# An antibody Fv against an ArsR-type helix-turn-helix domain

The binder covered a mostly helical surface on its target, a bacterial HTH ArsR-type domain-containing protein. Two stretches of helix and a neighbouring strand presented a mixture of charged and nonpolar side chains.

Target sequence: MNTCCKNNEKNYLKIEKSVDLLKAISEPNRLRILCTLSKDKICVCELAEKIGIPQNLMSFHLKTLHEVGILEKKREGNNIYYVIAKKWNKKIENIFQFLDIK

Starting antibody: VH: EVQLQESGPSLVKPSQTLSLTCSVTGDSITYGYWNWIRKFPGNKLEYMGYIDYDGDTNYNPSLKSRISITRDTSKNQYYLQLNSVTTEDTATYYCARLFTGLGTSYWGQGTTLTVSS VL: DVLMTQTPLSLPVSLGDQASISCRSSQSLLLSEDLNLLEWYLQKPGQSPKLLIYKASKRASGVPDRFSGSGSGTDFTLKISRVEAEDLGVYYCFQALEDPYTFGAGTKLELK

Computed backbone of the complex, before any changes:
């Protein structure tokens, strides 16, 4: 049975992507954003107010989570929302269980 | 390892359109932000723009409406078009994947494109 | 556009010297307490740019600890405590807070 840390091209790529993911979620406001979005559909301005940070900082955090593929943009009329990508829902739930959040 | 490689012509005549391809291996362009940057003679760097994985673009206003960034996810490639070029567009062009808040960046080797008659 | 002013533009050194490069932005890059969206890149001859410092003071993976970044708001400094031959090239500061993203003009670190 091969280990997940065996040095080969596939394992190296998976580890590298995992590091980007871990960096993207390892920030208090980004964890709060993910927790909030797992429960509610909220526009950016309401999300910034609920988390208690300025909108430009919220936009930075949302862009960070979007860059790694955890969030998707959804368009509703002229409004843009961020939602947790469907393929990431279970992974995010598992992370919160690991961290004892919720 | 994520690798990016620029390709295209090395010479373009004034008033024509330059077209470059960035080929990506080791990662999929179906997520992330995919950037173009150029370096002029004299070492000045200019950020040109990006395309994200939803297909939305963001362009440097200095390039006005001359720039277009597009992609082909089936080929794992993204593209730069710059219309109506002049000799001032002579530069080394880089494609790059930047994670500005995460301390990660991947750049292609760069391709030098000369605009000359 | 956020103007990024680097000084000096050319920095001749001897190996083993300490080097210091300044970058000043025309507007604040401070997004929140201790979060400055300022990066430092090095482009060695014949290579593409490589990230050295992000968030003004954090070293990218694999960057030796002789590189350090400091500063906040509009004034930033990159220091190299003991210059080695592999450190020669052009250094750029870079901001990605405001569109369009902008680079400094570069500082060429070269041997005397």
């Amino acid at each position: 049975m091969n280990t997940c840390c065996k040095n080969n091209e596939k394992n190296y790529l998976k580890i590298e992507k995992s590091v980007d993911l871990l960096k993207a979620i390892s920030e208090p406001n980004r964890l709060r954003i993910l927790c909030t979005l797992s429960k509610d559909k909220i526009c950016v301005c309401e999300l910034a107010e609920k988390i208690g940070i300025p909108q430009n900082l919220m936009s930075f955090h949302l862009k960070t989570l979007h860059e790694v593929g955890i969030l998707e943009k959804k368009r509703e009329g002229n409004n843009i929302y961020y939602v947790i990508a469907k393929k990431w829902n279970k992974k995010i739930e598992n992370i919160f269980q690991f961290l004892d959040i919720k | 390892e994520v690798q990016l490689q620029e390709s295209g012509p090395s010479l373009v005549k004034p008033s024509q359109t330059l077209s470059l391809t960035c080929s990506v291996t080791g990662d999929s362009i179906t997520y992330g932000y995919w950037n173009w940057i150029r370096k002029f003679p004299g070492n000045k760097l200019e950020y040109m723009g990006y395309i994200d994985y939803d297909g939305d673009t963001n362009y440097n206003p200095s390039l006005k409406s001359r720039i277009s960034i597009t992609r082909d996810t089936s080929k794992n490639q993204y593209y730069l078009q710059l219309n109506s070029v002049t000799t001032e567009d002579t530069a080394t062009y880089y494609c790059a994947r930047l994670f500005t808040g995460l301390g990660t960046s991947y750049w292609g080797q760069g391709t030098t494109l000369t605009v000359s008659s | 556009d956020v103007l990024m002013t680097q000084t000096p533009l050319s920095l001749p050194v001897s190996l083993g010297d300490q080097a210091s490069i300044s970058c000043r932005s025309s507007q604040s890059l401070l997004l929140s307490e201790d979060l400055n969206l300022l990066e430092w890149y090095l482009q060695k001859p014949g290579q593409s740019p490589k990230l050295l410092i992000y968030k003004a003071s954090k070293r990218a993976s694999g960057v030796p600890d002789r590189f350090s970044g400091s500063g906040s708001g509009t004034d930033f400094t990159l220091k190299i405590s003991r210059v080695e031959a592999e450190d020669l090239g052009v250094y750029y500061c870079f901001q990605a807070l405001e569109d369009p993203y902008t680079f400094g003009a570069g500082t060429k670190l070269e041997l005397k």

Structures and outcomes alike were computed, so every statement about binding is a prediction rather than a measurement.

Antibody residues carry HC for the heavy chain or LC for the light chain, numbered sequentially along each; unprefixed residues are the target's. At the start, the heavy chain lay across K63 to G69 and reached K17, D20, K23, A24 and K73, while the light chain covered N56, L57 and F60. Each mutant was made from, and compared with, the best design so far.

## The heavy chain beside E67 and V68

HC Y31E replaced a CDR-H1 tyrosine that rested against V68. The substitution was predicted to compromise affinity. The glutamate only grazed K17, E67 and K87, and HC F99 also lost V68. Although HC R97 gained a salt bridge with E67, a carboxylate was probably a poor replacement for a ring beside valine.

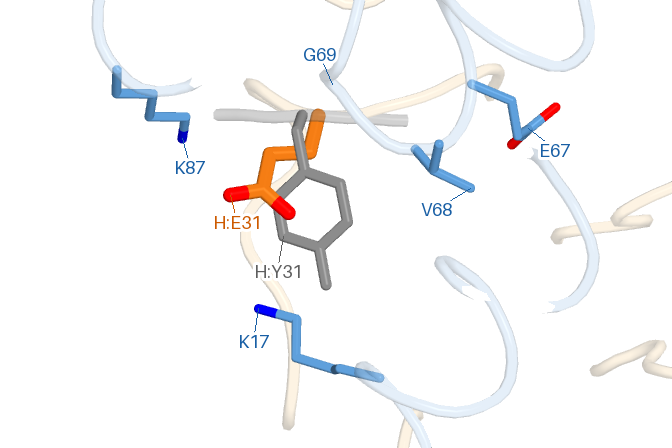
HC Y31E near K17, E67, V68, G69 and K87, with the old side chain gray, the new one orange and target residues blue. Here and below, any dashes link polar atoms that lie close in one sampled model; the text follows the consensus of the predictions, so the two can differ.

HC T100Y changed a CDR-H3 threonine that just brushed E67. The predicted outcome was a loss of affinity. The tyrosine made only glancing contact with F60 and E67, and LC S32 lost L57, suggesting that the ring disturbed the fit without adding much.

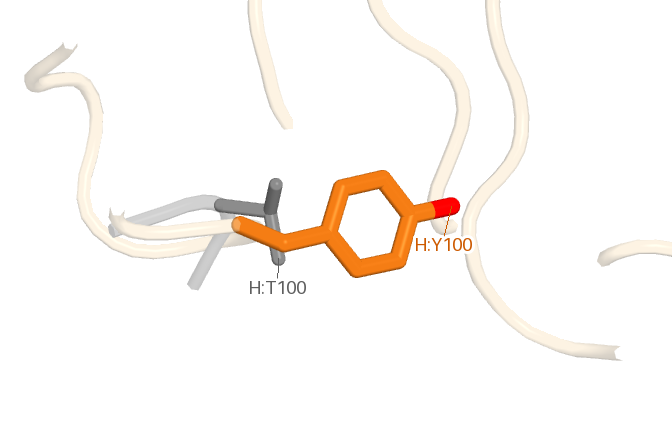
HC T100Y, with no target residue close enough to draw.

HC T100I put isoleucine in place of the same threonine. It was predicted to benefit binding, and this mutant became the best design so far. The isoleucine only skimmed F60 and T64, but E67 gained a backbone hydrogen bond from HC Y33 and a salt bridge from HC R97. A compact, nonpolar side chain may have helped the surrounding loops settle.

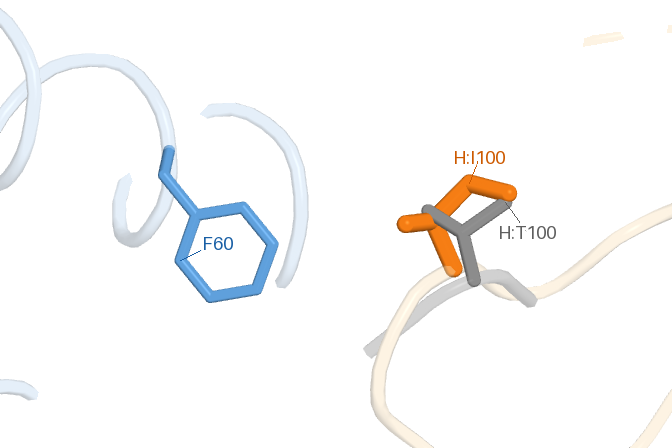
HC T100I beside F60.

HC Y31E was tested in this new background, where the tyrosine touched both V68 and G69. Binding was expected to weaken greatly. No reliable pose emerged, but removing a ring and placing negative charge near E67 could explain both results for this substitution.

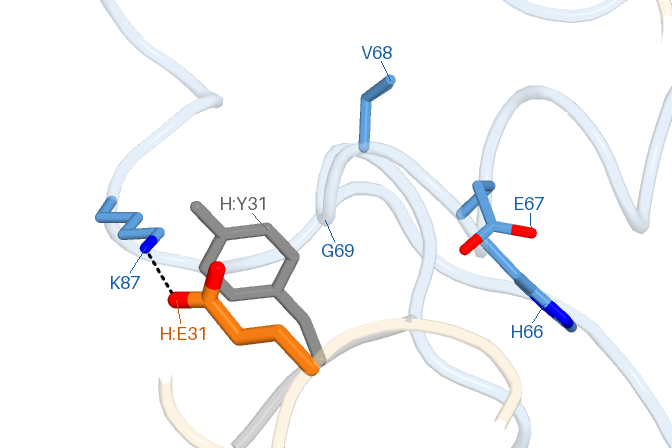
HC Y31E with H66, E67, V68, G69 and K87.

## The light-chain loops

LC Y101D replaced a CDR-L3 tyrosine that hydrogen-bonded to K63. It was predicted to compromise affinity severely, and the complex could not be modelled with confidence. Aspartate complements lysine in charge, but may have been too short to reach it or to fill the ring's space.

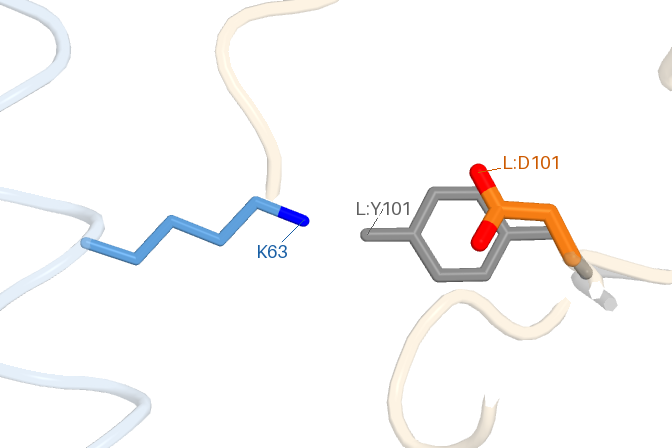
LC Y101D near K63.

LC L97A shortened a CDR-L3 leucine with no consistent target contact. The prediction was for essentially unchanged affinity, so the leucine stayed. Alanine made no steady contact either, and despite a few shifts elsewhere, this position appeared to contribute little.

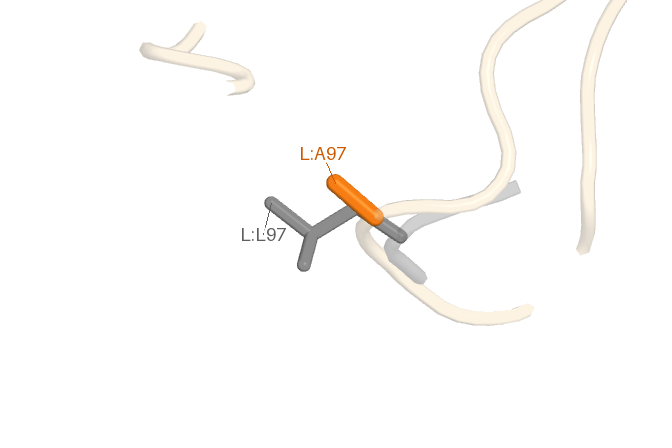
LC L97A, with no target residue within drawing range.

LC S32A removed the hydroxyl from a CDR-L1 serine lying against L57. It was predicted to be neutral for binding and was not carried forward. Alanine kept the L57 contact, suggesting that the hydroxyl was dispensable.

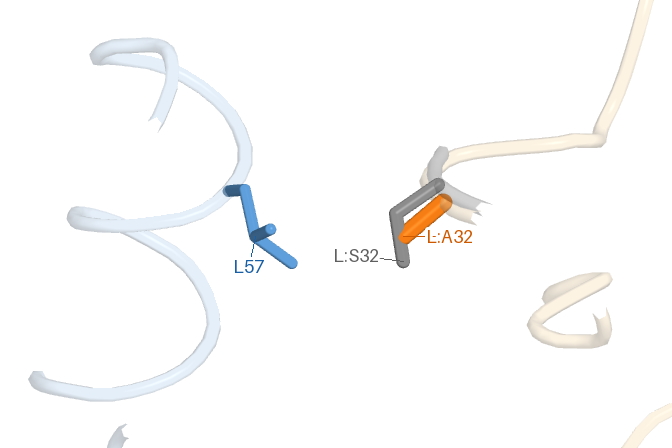
LC S32A next to L57.

## The helical face from F60 to V68

HC F99T replaced a CDR-H3 phenylalanine that lay against E67 and V68. Binding was expected to weaken sharply. There was no trustworthy pose to inspect, but a short, polar, branched side chain seemed unlikely to cover V68 as the ring had.

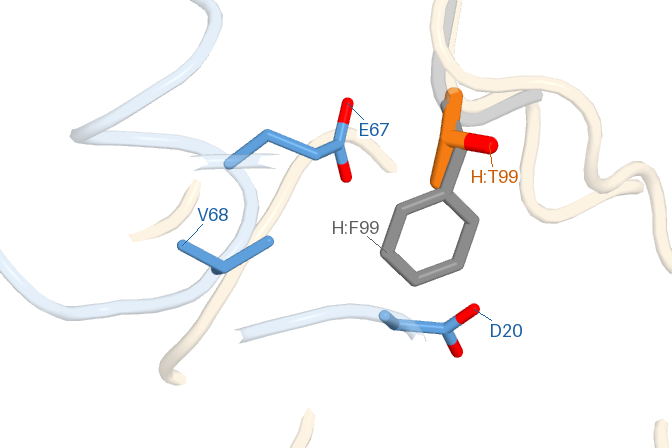
HC F99T laid onto the earlier design's pose, with D20, E67 and V68.

LC L31Y enlarged a CDR-L1 leucine that touched N56, L57 and F60. It was predicted to compromise affinity. The tyrosine kept F60 and reached H61 but gave up N56 and L57, while HC Y31 lost V68 and G69. The larger ring may have shifted the whole antibody, at a cost that new hydrogen bonds elsewhere did not repay.

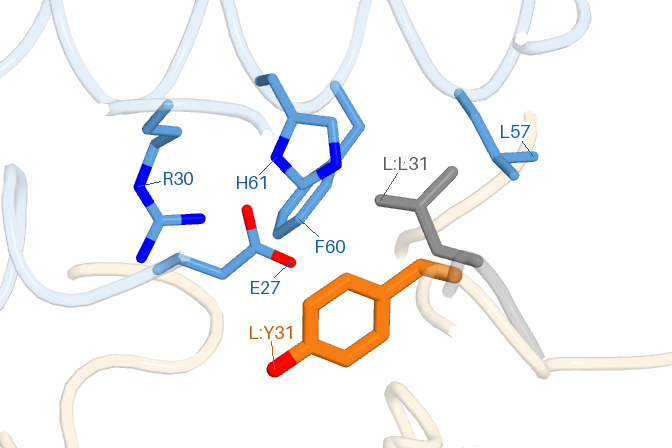
LC L31Y with E27, R30, L57, F60 and H61, the old binder laid onto the new pose.

HC F99A cut the phenylalanine over E67 and V68 back to a methyl group. The predicted outcome was a loss of affinity. Alanine scarcely reached E67 and left V68, again pointing to the value of the ring. The contacts did not explain why it fared less badly than threonine.

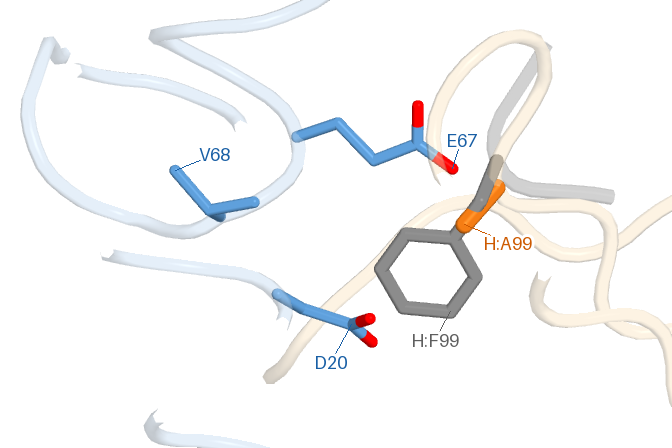
HC F99A with D20, E67 and V68.

HC L102Q changed a CDR-H3 leucine that nestled against K23, A24 and T64 and hydrogen-bonded to K23 through its backbone. It was predicted to be strongly detrimental to binding, and no dependable pose was found. A polar amide probably suited this niche of methyl and methylene groups poorly.

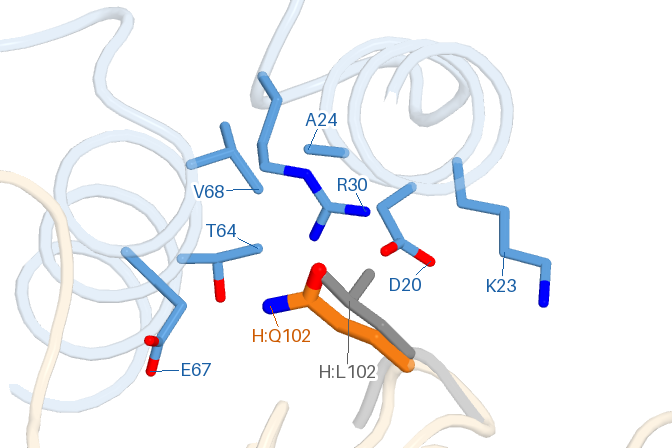
HC L102Q laid onto the earlier design's pose, among D20, K23, A24, R30, T64, E67 and V68.

HC Y33W replaced a CDR-H1 tyrosine that lay along K63, H66 and E67, hydrogen-bonding to H66 and, through its backbone, to E67. Binding was expected to weaken greatly. The model gave no convincing placement; tryptophan's greater bulk and lack of a hydroxyl were plausible causes.

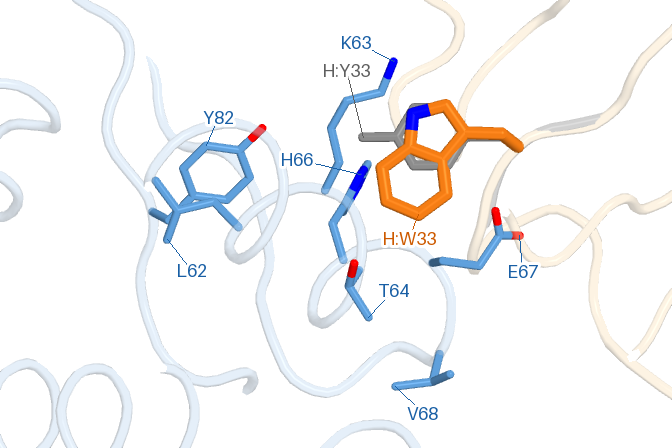
HC Y33W laid onto the earlier design's pose, with L62, K63, T64, H66, E67, V68 and Y82.

HC F99W put a larger ring where phenylalanine met E67 and V68. It was predicted to compromise affinity. Tryptophan touched D20 and V68, but HC L102 lost its backbone hydrogen bond to K23. Together with the smaller replacements, this suggested a space closely matched to phenylalanine.

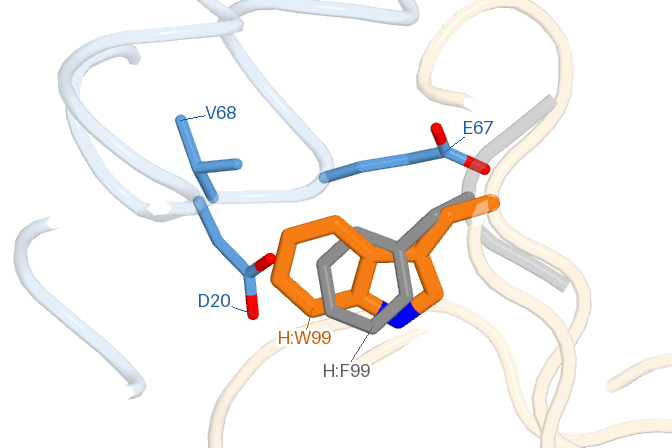
HC F99W with D20, E67 and V68.

## Around H66 and L57

HC Y53S shrank a CDR-H2 tyrosine that leaned on H66 and E72 and hydrogen-bonded to the K73 backbone. The predicted outcome was a gain of affinity, making this the best design so far. Both the serine and HC D54 now hydrogen-bonded to H66, and HC T104 settled against D20. Removing the ring may have let the loop bring its polar groups closer to the histidine.

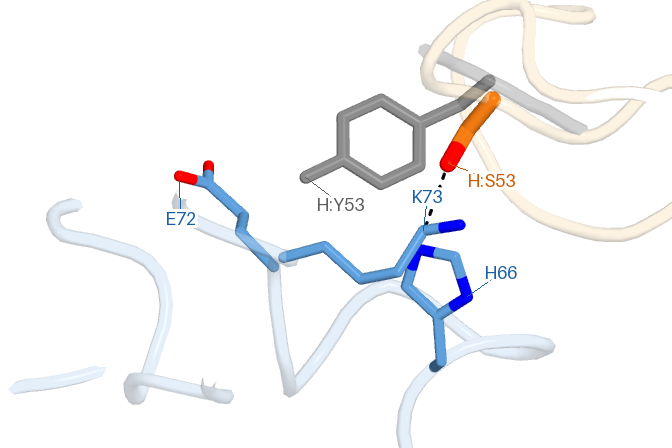
HC Y53S with H66, E72 and K73.

HC G32K added a side chain to a CDR-H1 glycine that shared a backbone-to-backbone hydrogen bond with E67. It was predicted to be detrimental to binding. Lysine kept that bond, touched E67 and formed a salt bridge with D20, as did HC R97. However, HC Y31 lost G69, and backbone hydrogen bonds from HC G26 to K17 and HC Y33 to E67 disappeared. Accommodating lysine probably distorted the loop.

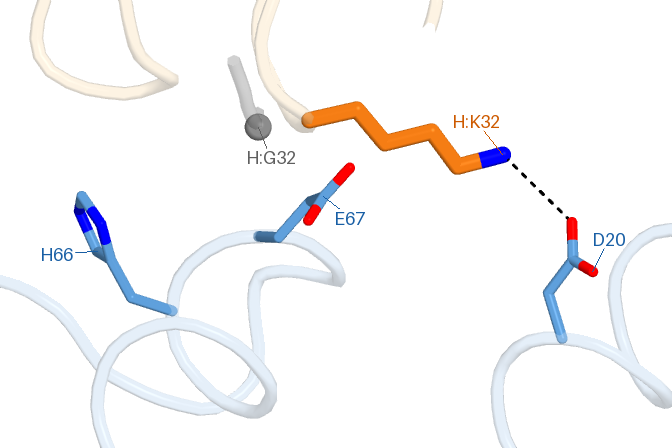
HC G32K with D20, H66 and E67.

HC Y33W was tested alongside HC S53, with the tyrosine still lying along K63, H66 and E67 and hydrogen-bonding to the last two. Binding was again expected to weaken greatly. Tryptophan retained the packing and the backbone bond but lost the hydrogen bond to H66. HC D52 and HC D54 also lost their contacts with H66, and the latter with K73, suggesting that the larger ring disrupted a polar network.

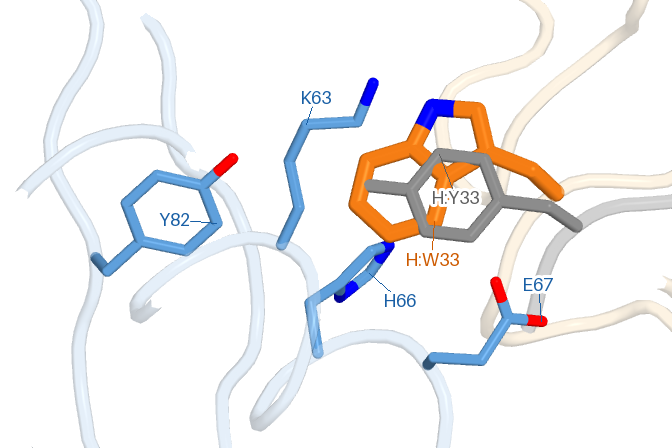
HC Y33W with K63, H66, E67 and Y82.

LC S32I enlarged the serine beside L57. It was predicted to compromise affinity. Isoleucine kept L57 and added P54, but HC G26 lost its hydrogen bond to K17 and HC T104 its packing against D20. Since alanine was tolerated, the extra bulk may have tilted the antibody away from these distant contacts.

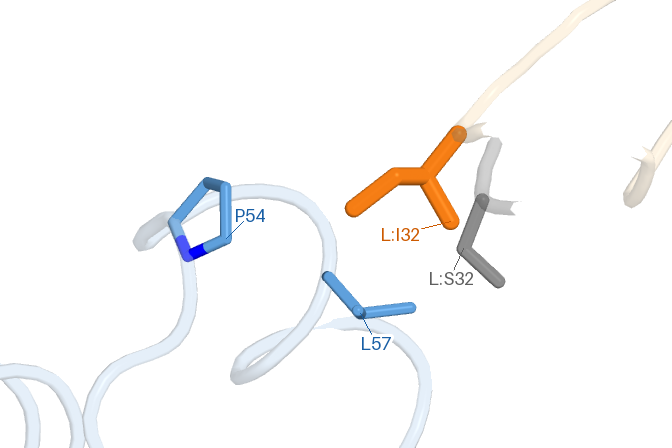
LC S32I with P54 and L57.

## The interface as a whole

The best design overall carried HC T100I and HC Y53S. It was predicted to bind far better than the starting antibody, with moderate confidence in its modelled interface.

Final antibody: VH: EVQLQESGPSLVKPSQTLSLTCSVTGDSITYGYWNWIRKFPGNKLEYMGYIDSDGDTNYNPSLKSRISITRDTSKNQYYLQLNSVTTEDTATYYCARLFIGLGTSYWGQGTTLTVSS VL: DVLMTQTPLSLPVSLGDQASISCRSSQSLLLSEDLNLLEWYLQKPGQSPKLLIYKASKRASGVPDRFSGSGSGTDFTLKISRVEAEDLGVYYCFQALEDPYTFGAGTKLELK

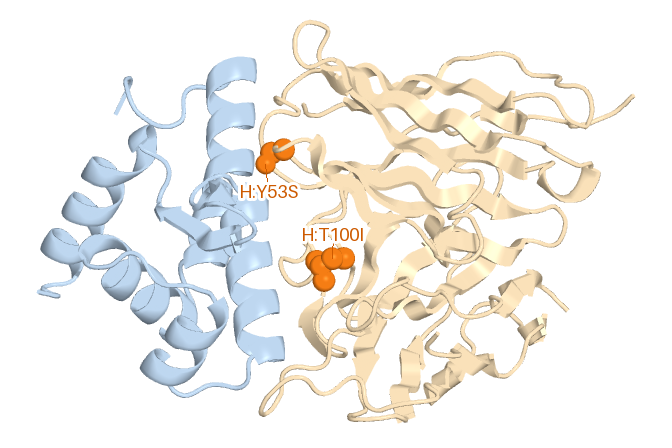
The final complex, with the target pale blue, the binder pale orange and side chains that differ from the start as orange spheres.

The predictions favored an interface centred on K63 to G69, with tyrosines at HC 31 and HC 33, phenylalanine at HC 99 and glycine at HC 32. They also favored leucine at HC 102 against K23, A24 and T64, isoleucine at HC 100, and a small hydrogen-bonding residue at HC 53 beside H66. HC D27 paired with K17, HC R97 with E67, and CDR-H2 aspartates with K73 and R75, though these partners were never substituted.

On the light chain, the predictions favored leucine at LC 31 against L57 and F60, a small residue at LC 32, and tyrosine at LC 101 reaching K63. They argued against acidic replacements for HC Y31 or LC Y101, polar replacements for HC F99 or HC L102, and extra bulk at HC 32, HC 33, HC 99, LC 31 or LC 32, where even a new contact came with losses elsewhere.